Designing a minibinder for a Chloroflexota phosphoesterase

The starting design is a 69-residue minibinder with a long, acidic N-terminal loop followed by two helices. It sits against a calcineurin-like phosphoesterase domain-containing protein from Chloroflexota.

Target sequence: MRYAILSDIHGNQLALERVLADARLQNTDTVLCLGDIGSDACLDRLREIEATLVFGNWEVSQWGYLRPDNQELVRNLPPMLSGDSFLAAHAAPWWPEGLANVEDFMNYILQRGVKWQALFPYLDKDENAFWQAVAELESAERHLLFHGHTHVQMAHRVGPTGRIVRLRQPQFILDRRAHYIVSVGSVSRPEDGPGPKYALYDDETATVQLESPS

Starting binder: SDESWVDDDDDDDDDDDLDSPEGKIIVRLARLLLAIYREFHKHQDKFSPEGQEEFLERFREVRKFLENA

Backbone model:
């Protein structure tokens, strides 16, 4: 199966359409959106193509601006996805026990008085959070994480003895003895150069491709 | 400016012995270290920021020992 994994649309419908058009040319079978969708128009489009959605921090902070039907859909979005060979989340692949959706997240924050940022770390800058993500992959018997949130497209390989290397090539095949942390980048607000960013994953060939359509 | 905790080197050569009896032990210890880290993180909010950084420092040291073993 070929996955297109995109994130951080922030309401930019034109950028979303550029990514979806490129994903179709790449023979994508399914679309995963890792959150920060940002508008009714983008959400309507993702629903039309039957994309799989998890929530990001904008699903909480921008919830009130959505139409009621989209508010209901977003309220029930999960914080992460566990695929057969990967984990996917907006920021991090670990969540408090019993937190299953946006509504649970809102209740959790209110009950505990916790800043929401604590559940949305930046894996490219927070070494503690990075290592926890690796530990969650090991515990889940997965070797691959896709995440958004950072707006910087990159990939890290963590070798079987714990050595961390930033991968410089835009395409690589997974080594089953390693763990991979893949930041898909932002559809609309990349901080690492112009143009939309997203990722492709082929689970039959174990190949990841970091895409930046022009 | 990349994070200092990430290596830029291609290290494929460092893993040549991982299928040896010694290499398998090192890999197993590295996996156990990840399990210890995960357990620490479950209770991380009960430690000061200084205590969390101290744990991460010790974790780096053990990991580097395993890389060089």
């Amino acid at each position: 199966m070929r996955y297109a994994i995109l994130s951080d649309i922030h309401g930019n419908q034109l950028a979303l359409e550029r990514v979806l058009a490129d994903a179709r040319l790449q023979n994508t079978d399914t679309v995963l959106c890792l959150g920060d969708i940002g508008s009714d128009a983008c959400l309507d489009r993702l629903r039309e193509i039957e994309a799989t959605l998890v929530f990001g921090n904008w699903e909480v902070s921008q919830w009130g601006y959505l139409r009621p039907d989209n508010q209901e859909l977003v309220r029930n979005l999960p914080p992460m996805l566990s695929g057969d060979s990967f984990l996917a989340a907006h920021a991090a692949p670990w969540w408090p026990e019993g937190l299953a959706n946006v509504e649970d997240f809102m209740n959790y924050i209110l009950q505990r008085g916790v800043k929401w940022q604590a559940l949305f770390p930046y894996l490219d800058k927070d070494e503690n959070a990075f290592w926890q993500a690796v530990a969650e992959l090991e515990s889940a018997e997965r070797h691959l994480l896709f995440h958004g949130h950072t707006h910087v497209q990159m990939a890290h390989r963590v070798g079987p003895t714990g050595r961390i290397v930033r991968l410089r090539q835009p395409q690589f095949i997974l080594d089953r003895r390693a763990h991979y942390i893949v930041s898909v980048g932002s559809v609309s607000r990349p901080e690492d150069g112009p143009g939309p960013k997203y990722a492709l994953y082929d689970d039959e060939t174990a190949t990841v491709q970091l895409e930046s359509p022009s | 400016s990349d994070e200092s905790w990430v290596d830029d080197d291609d290290d494929d050569d460092d893993d040549d012995d991982l299928d040896s009896p010694e290499g398998k032990i090192i890999v197993r210890l590295a996996r156990l270290l990840l399990a210890i880290y995960r357990e620490f993180h479950k209770h991380q909010d009960k430690f000061s920021p200084e205590g969390q950084e101290e744990f991460l420092e010790r974790f780096r040291e053990v990991r580097k020992f395993l890389e060089n073993a």

Residues numbered up to 69 here belong to the binder, and all higher numbers to the target. Helix 1 lies along the target helix spanning E127 to S139, with L34 against W131, V134 and A135, and with R31 and R38 pairing with E138 and E136. Helix 2 reaches E127, W131 and G162, while the loop runs beside the target strand carrying R163 and I164.

All structures and outcomes below are computed, and none has been checked by experiment. Each candidate is compared with its parent, the best design so far.

1. What does R31Y/R63I, a substitution in each helix, do? Result: It is strongly disfavored by the calculation. In the parent, R31 forms a salt bridge with E138, and R63 rests on W131 and hydrogen-bonds to the G162 backbone. Neither new side chain can reproduce its predecessor's polar interaction, but the candidate has no reliable pose, and the two effects cannot be separated.

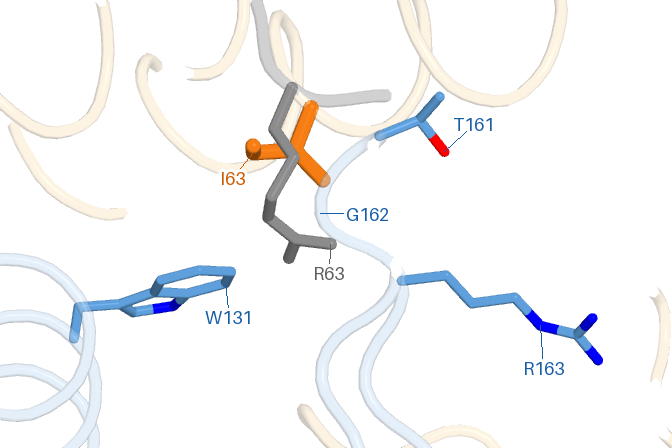
Binder substitution R63I near target W131, T161, G162 and R163, with the old side chain gray, the new one orange and the target's residues blue. The close-ups each come from a single predicted structure, whose polar contacts are dashed; only those that persist from model to model count as bonds in the text.

2. How does W5Y in the loop fare? Result: It is predicted to be neutral. Tyrosine keeps the tryptophan's packing on E127, F130 and I164 and adds hydrogen bonding to the backbone of L123 and D124. Either aromatic ring seems to serve, and the parent stays.

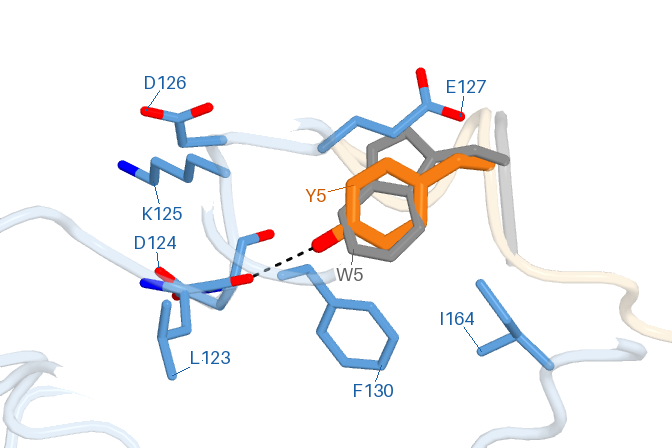
W5Y beside target L123, D124, E127, F130 and I164.

3. What about H43N/R58N/R63Y, spread over both helices? Result: The candidate comes out behind in the prediction. Positions 43 and 58 have no lasting contact with the target before or after. Y63 packs on W131, T161 and G162 but lacks the arginine's backbone hydrogen bond. The ring may fit poorly, though the other substitutions could affect the binder's own helices.

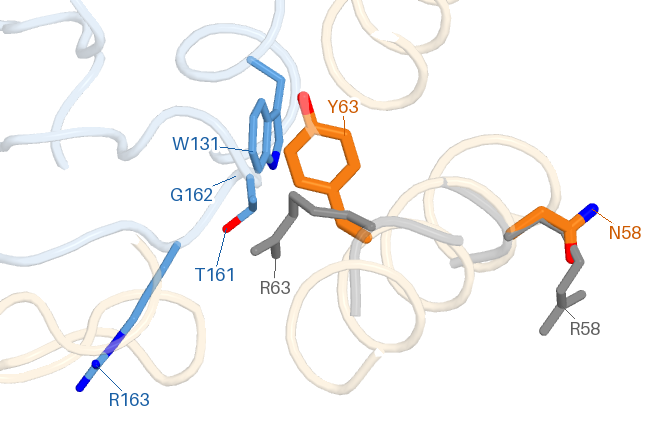
R63Y and R58N, with target W131, T161, G162 and R163.

4. Does lengthening a loop side chain with D7E matter? Result: The calculation shows little change. Glutamate keeps the charge, the salt bridge with R163 and the backbone pairing with I164. Nearby D9 gains packing on V165, without a clear benefit.

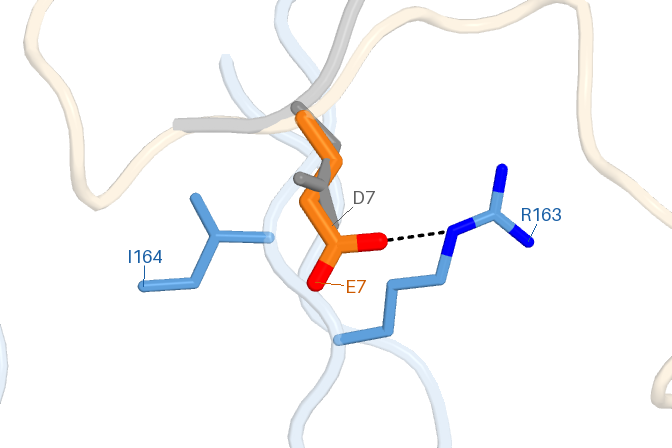
D7E beside target R163 and I164.

5. What happens with R63Q alone, in helix 2? Result: The substitution is predicted to be neutral. Glutamine stays on W131 but gives up contact with G162. That hydrogen bond and the positive charge therefore look dispensable, and their loss alone is unlikely to explain candidates 1 and 3.

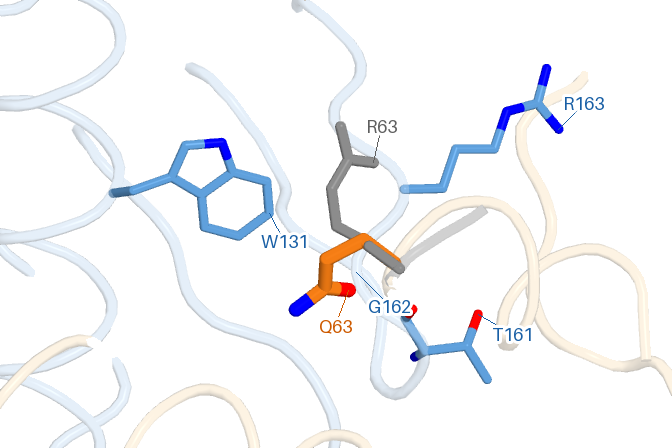
R63Q with target W131, T161, G162 and R163.

6. How does the loop take V6N? Result: The candidate comes out level with the parent. Valine packs on H156, I164 and R166, whereas the polar asparagine finds no stable partner. D7 also loses its bonds to R163 and I164, while R63 trades its G162 hydrogen bond for a salt bridge with E127. This stretch of loop may contribute little, or the new contacts may compensate.

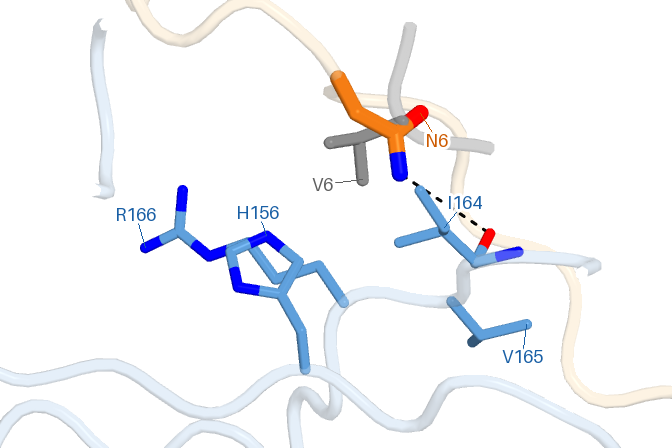
V6N near target H156, I164, V165 and R166.

7. What does D9Y/R31Y/E67R do across the loop and both helices? Result: It is predicted to be deleterious. No dependable pose emerges. In the parent, D9 only grazes R163 and V165, R31 pairs with E138, and E67 lies against R163. Removing the salt bridge and placing arginine beside arginine are both plausible costs, but neither is isolated.

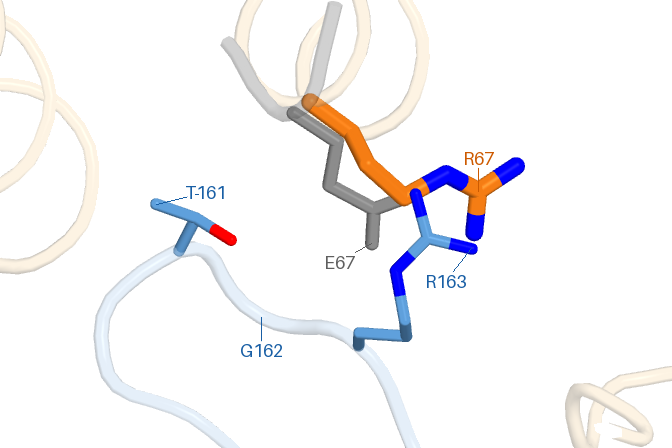
E67R with target T161, G162 and R163.

8. What does R31L in helix 1 do by itself? Result: The calculation disfavors it. Leucine still touches E138 but cannot form a salt bridge, and H41 loses its hydrogen bond to Q132. Both candidates carrying R31Y also fall behind, which suggests that E138 needs a positive partner here.

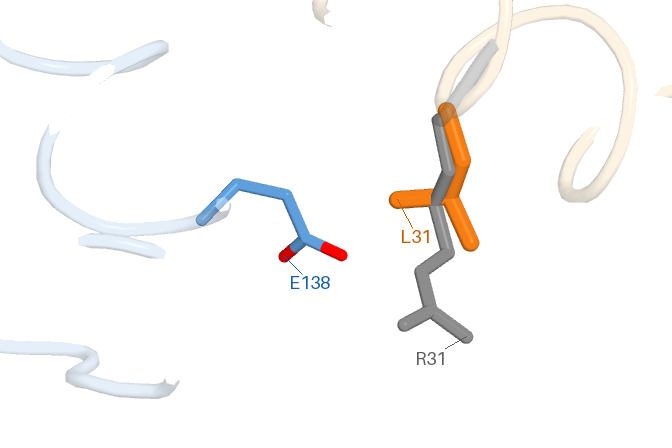
R31L beside target E138.

9. How does Y37H, further along helix 1, compare? Result: It is predicted to be beneficial and becomes the parent. Tyrosine hydrogen-bonds to N128 and packs on W131 and Q132. Histidine hydrogen-bonds to both N128 and Q132 and packs against them and W131, although H41 loses its bond to Q132. The smaller ring, with nitrogens able to donate and accept hydrogen bonds, probably suits these amide side chains better.

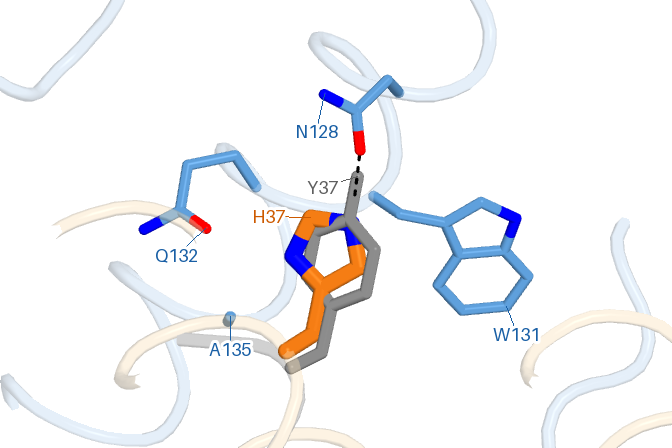
Y37H among target N128, W131, Q132 and A135.

10. What follows from A30M/L56M, a methionine in each helix? Result: The pair comes out ahead and is carried forward. A30 touches only T161, while M30 also reaches W131, P160 and G162. M56 keeps the leucine's contact with N128 and adds E127. Long, flexible, nonpolar side chains plausibly fill spare room, though the gain cannot be assigned to either alone.

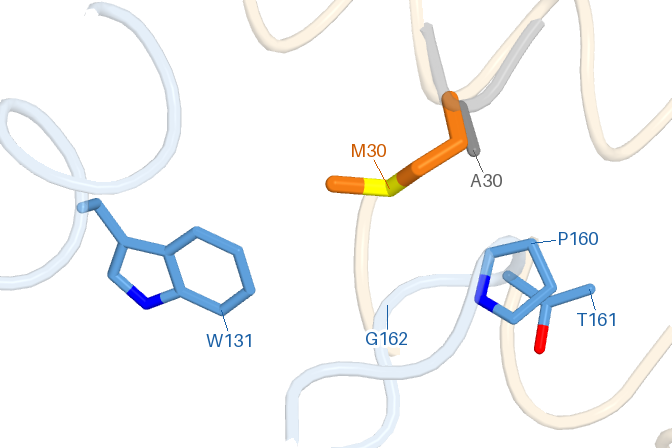
A30M with target W131, P160, T161 and G162.

11. What if that helix 1 position changes again, with M30R? Result: This is predicted to be strongly deleterious. Arginine keeps contact with P160, T161 and G162 but leaves W131. I26 and V27 come off T161 and P160, and R63 off G162, while D13 moves onto this target loop. A site that accepts alanine and methionine probably cannot accommodate a bulky, charged group without disturbing its neighbors.

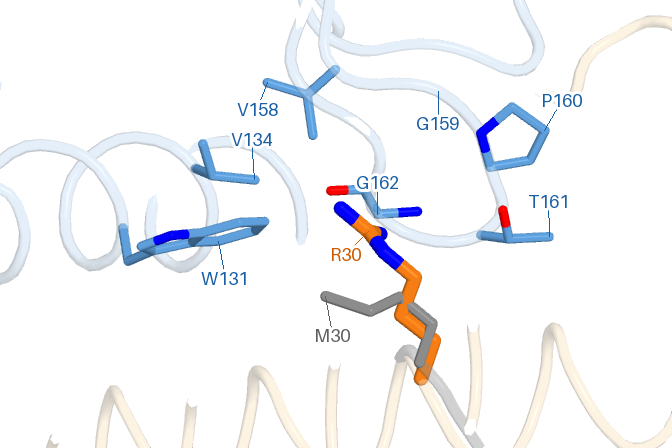
M30R near target W131, P160, T161 and G162.

12. Does D15F in the loop shift the outcome? Result: The prediction is essentially unchanged. In the parent, D15 lies near the like-charged D175. Phenylalanine removes that repulsion and packs on R157, P160, D175, R177 and A178. The contacts do not explain why no gain follows, and D15 is retained.

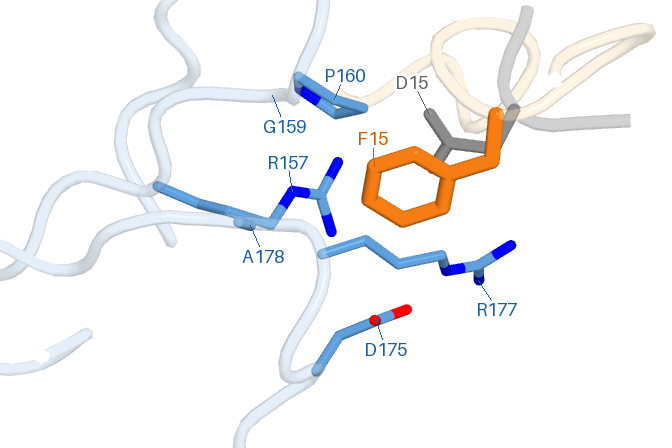
D15F among target R157, P160, D175, R177 and A178.

13. What about D15F/K42R, which adds a helix 1 substitution? Result: The pair is predicted to be neutral. F15 again replaces the aspartate near D175 and packs on much the same patch, this time without R157. Neither lysine nor arginine at position 42 engages the target consistently.

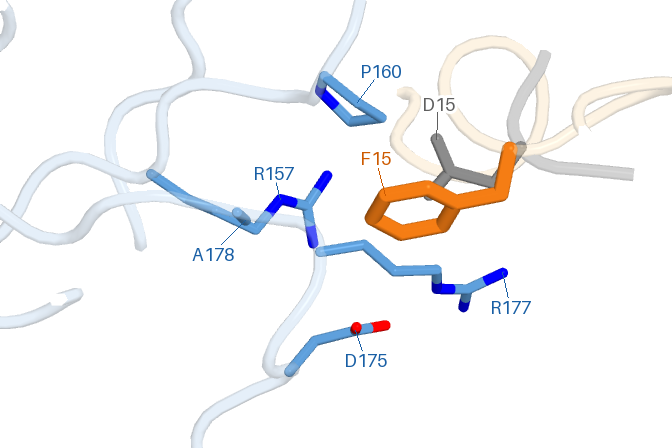
D15F with target R157, P160, D175, R177 and A178.

14. How does L18G/H41V/E67Q, in the loop and both helices, fare? Result: It is disfavored by the calculation. Glycine loses the leucine's packing on P160 and R177, and V41 keeps Q132 but no longer reaches W94. Q67 gives up a salt bridge with R163 while hydrogen-bonding to the T161 and G162 backbone. D8 gains bonds to the target strand, but M30 slips off P160. Lost packing is a plausible cause, although no substitution is isolated.

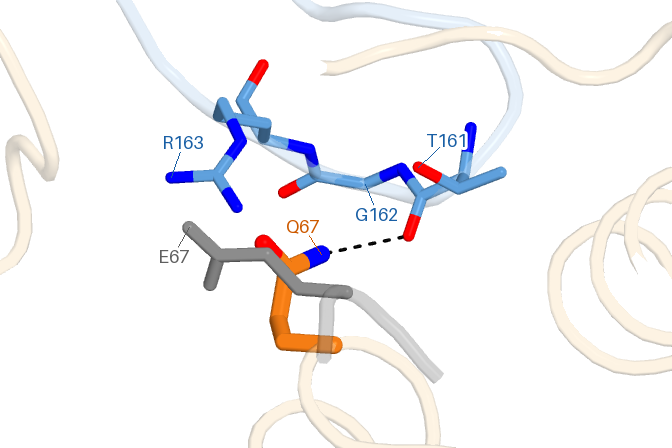
E67Q beside target T161, G162 and R163.

15. What does E3K/D7W/F59E, in the loop and helix 2, do? Result: The candidate comes out far behind in the prediction. K3 loses the glutamate's hydrogen bond to H156, and W7 only brushes the strand where D7 bonds to I164. E59 abandons the phenylalanine's packing on W131, which W5 now contacts. Since candidate 6 tolerates a loosened loop, replacing the aromatic ring with a charge is a reasonable but unproven suspect.

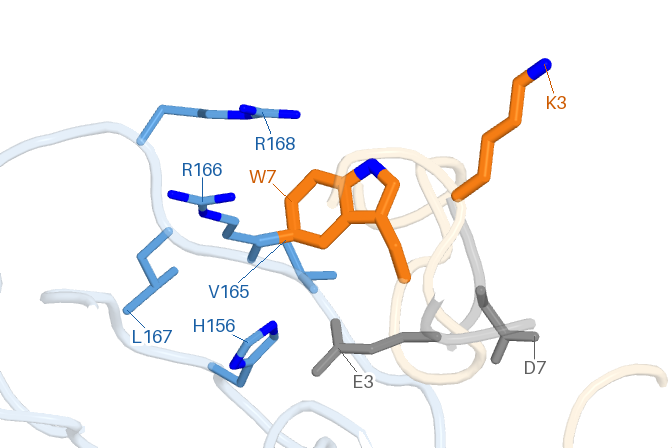
D7W and E3K, with the old binder laid onto the new pose, near target H156, V165, R166, L167 and R168.

16. What does W5M/H41Y/E67A, in the loop and both helices, do? Result: It is favored by the calculation and replaces the parent. M5 keeps E127 and F130 but loses I164. Y41 retains the histidine's packing on W94 and Q132 and extends to N128 and A129. A67 loses the R163 salt bridge yet still packs there and keeps its backbone bond to T161. Elsewhere, M30 leaves W131 and V6 leaves H156. The tyrosine's broader packing may drive the gain, but only the combination is tested.

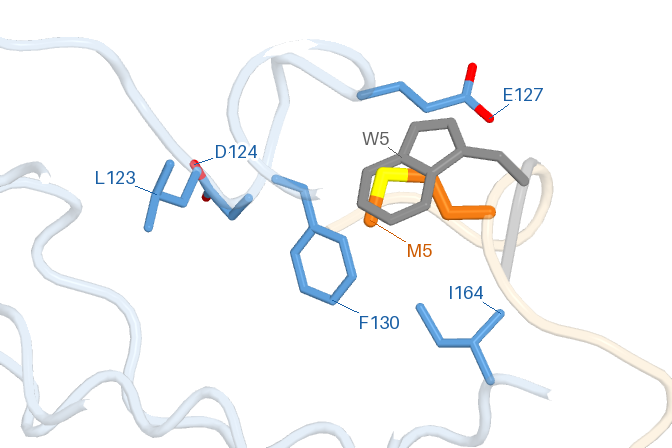
W5M near target L123, D124, E127, F130 and I164.

Candidate 16 is the best design overall, carrying W5M/A30M/Y37H/H41Y/L56M/E67A. It comes out far ahead of the start, with a confidently predicted interface.

Final binder: SDESMVDDDDDDDDDDDLDSPEGKIIVRLMRLLLAIHREFYKHQDKFSPEGQEEFMERFREVRKFLANA

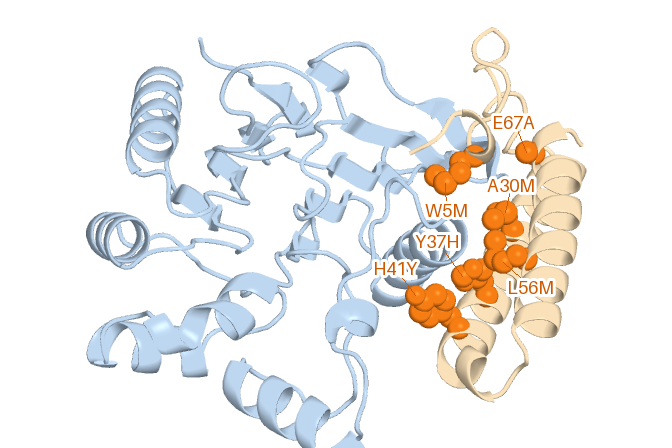
The whole final complex, with the target pale blue, the binder pale orange and side chains that differ from the start as orange spheres.

The predictions favor a binder whose helices cover both the target helix around W131 and the P160 to G162 loop. They favor a positive charge at position 31 facing E138, a compact hydrogen-bonding ring at 37 for N128 and Q132, and an uncharged, nonpolar side chain at 30. Methionines at 30 and 56, and tyrosine at 41 near W94, are favored as parts of combinations. L34, R38 and R60 persist in the final interface but are never varied, so their importance is inferred from contacts alone.

Loop positions 5, 6, 7 and 15 tolerate the single substitutions tried, position 63 accepts glutamine, and position 67 need not be acidic. The clearest things to avoid are arginine at 30 and loss of the charge at 31. With less certainty, the predictions also argue against stripping the nonpolar packing of L18 on P160 or of F59 on W131.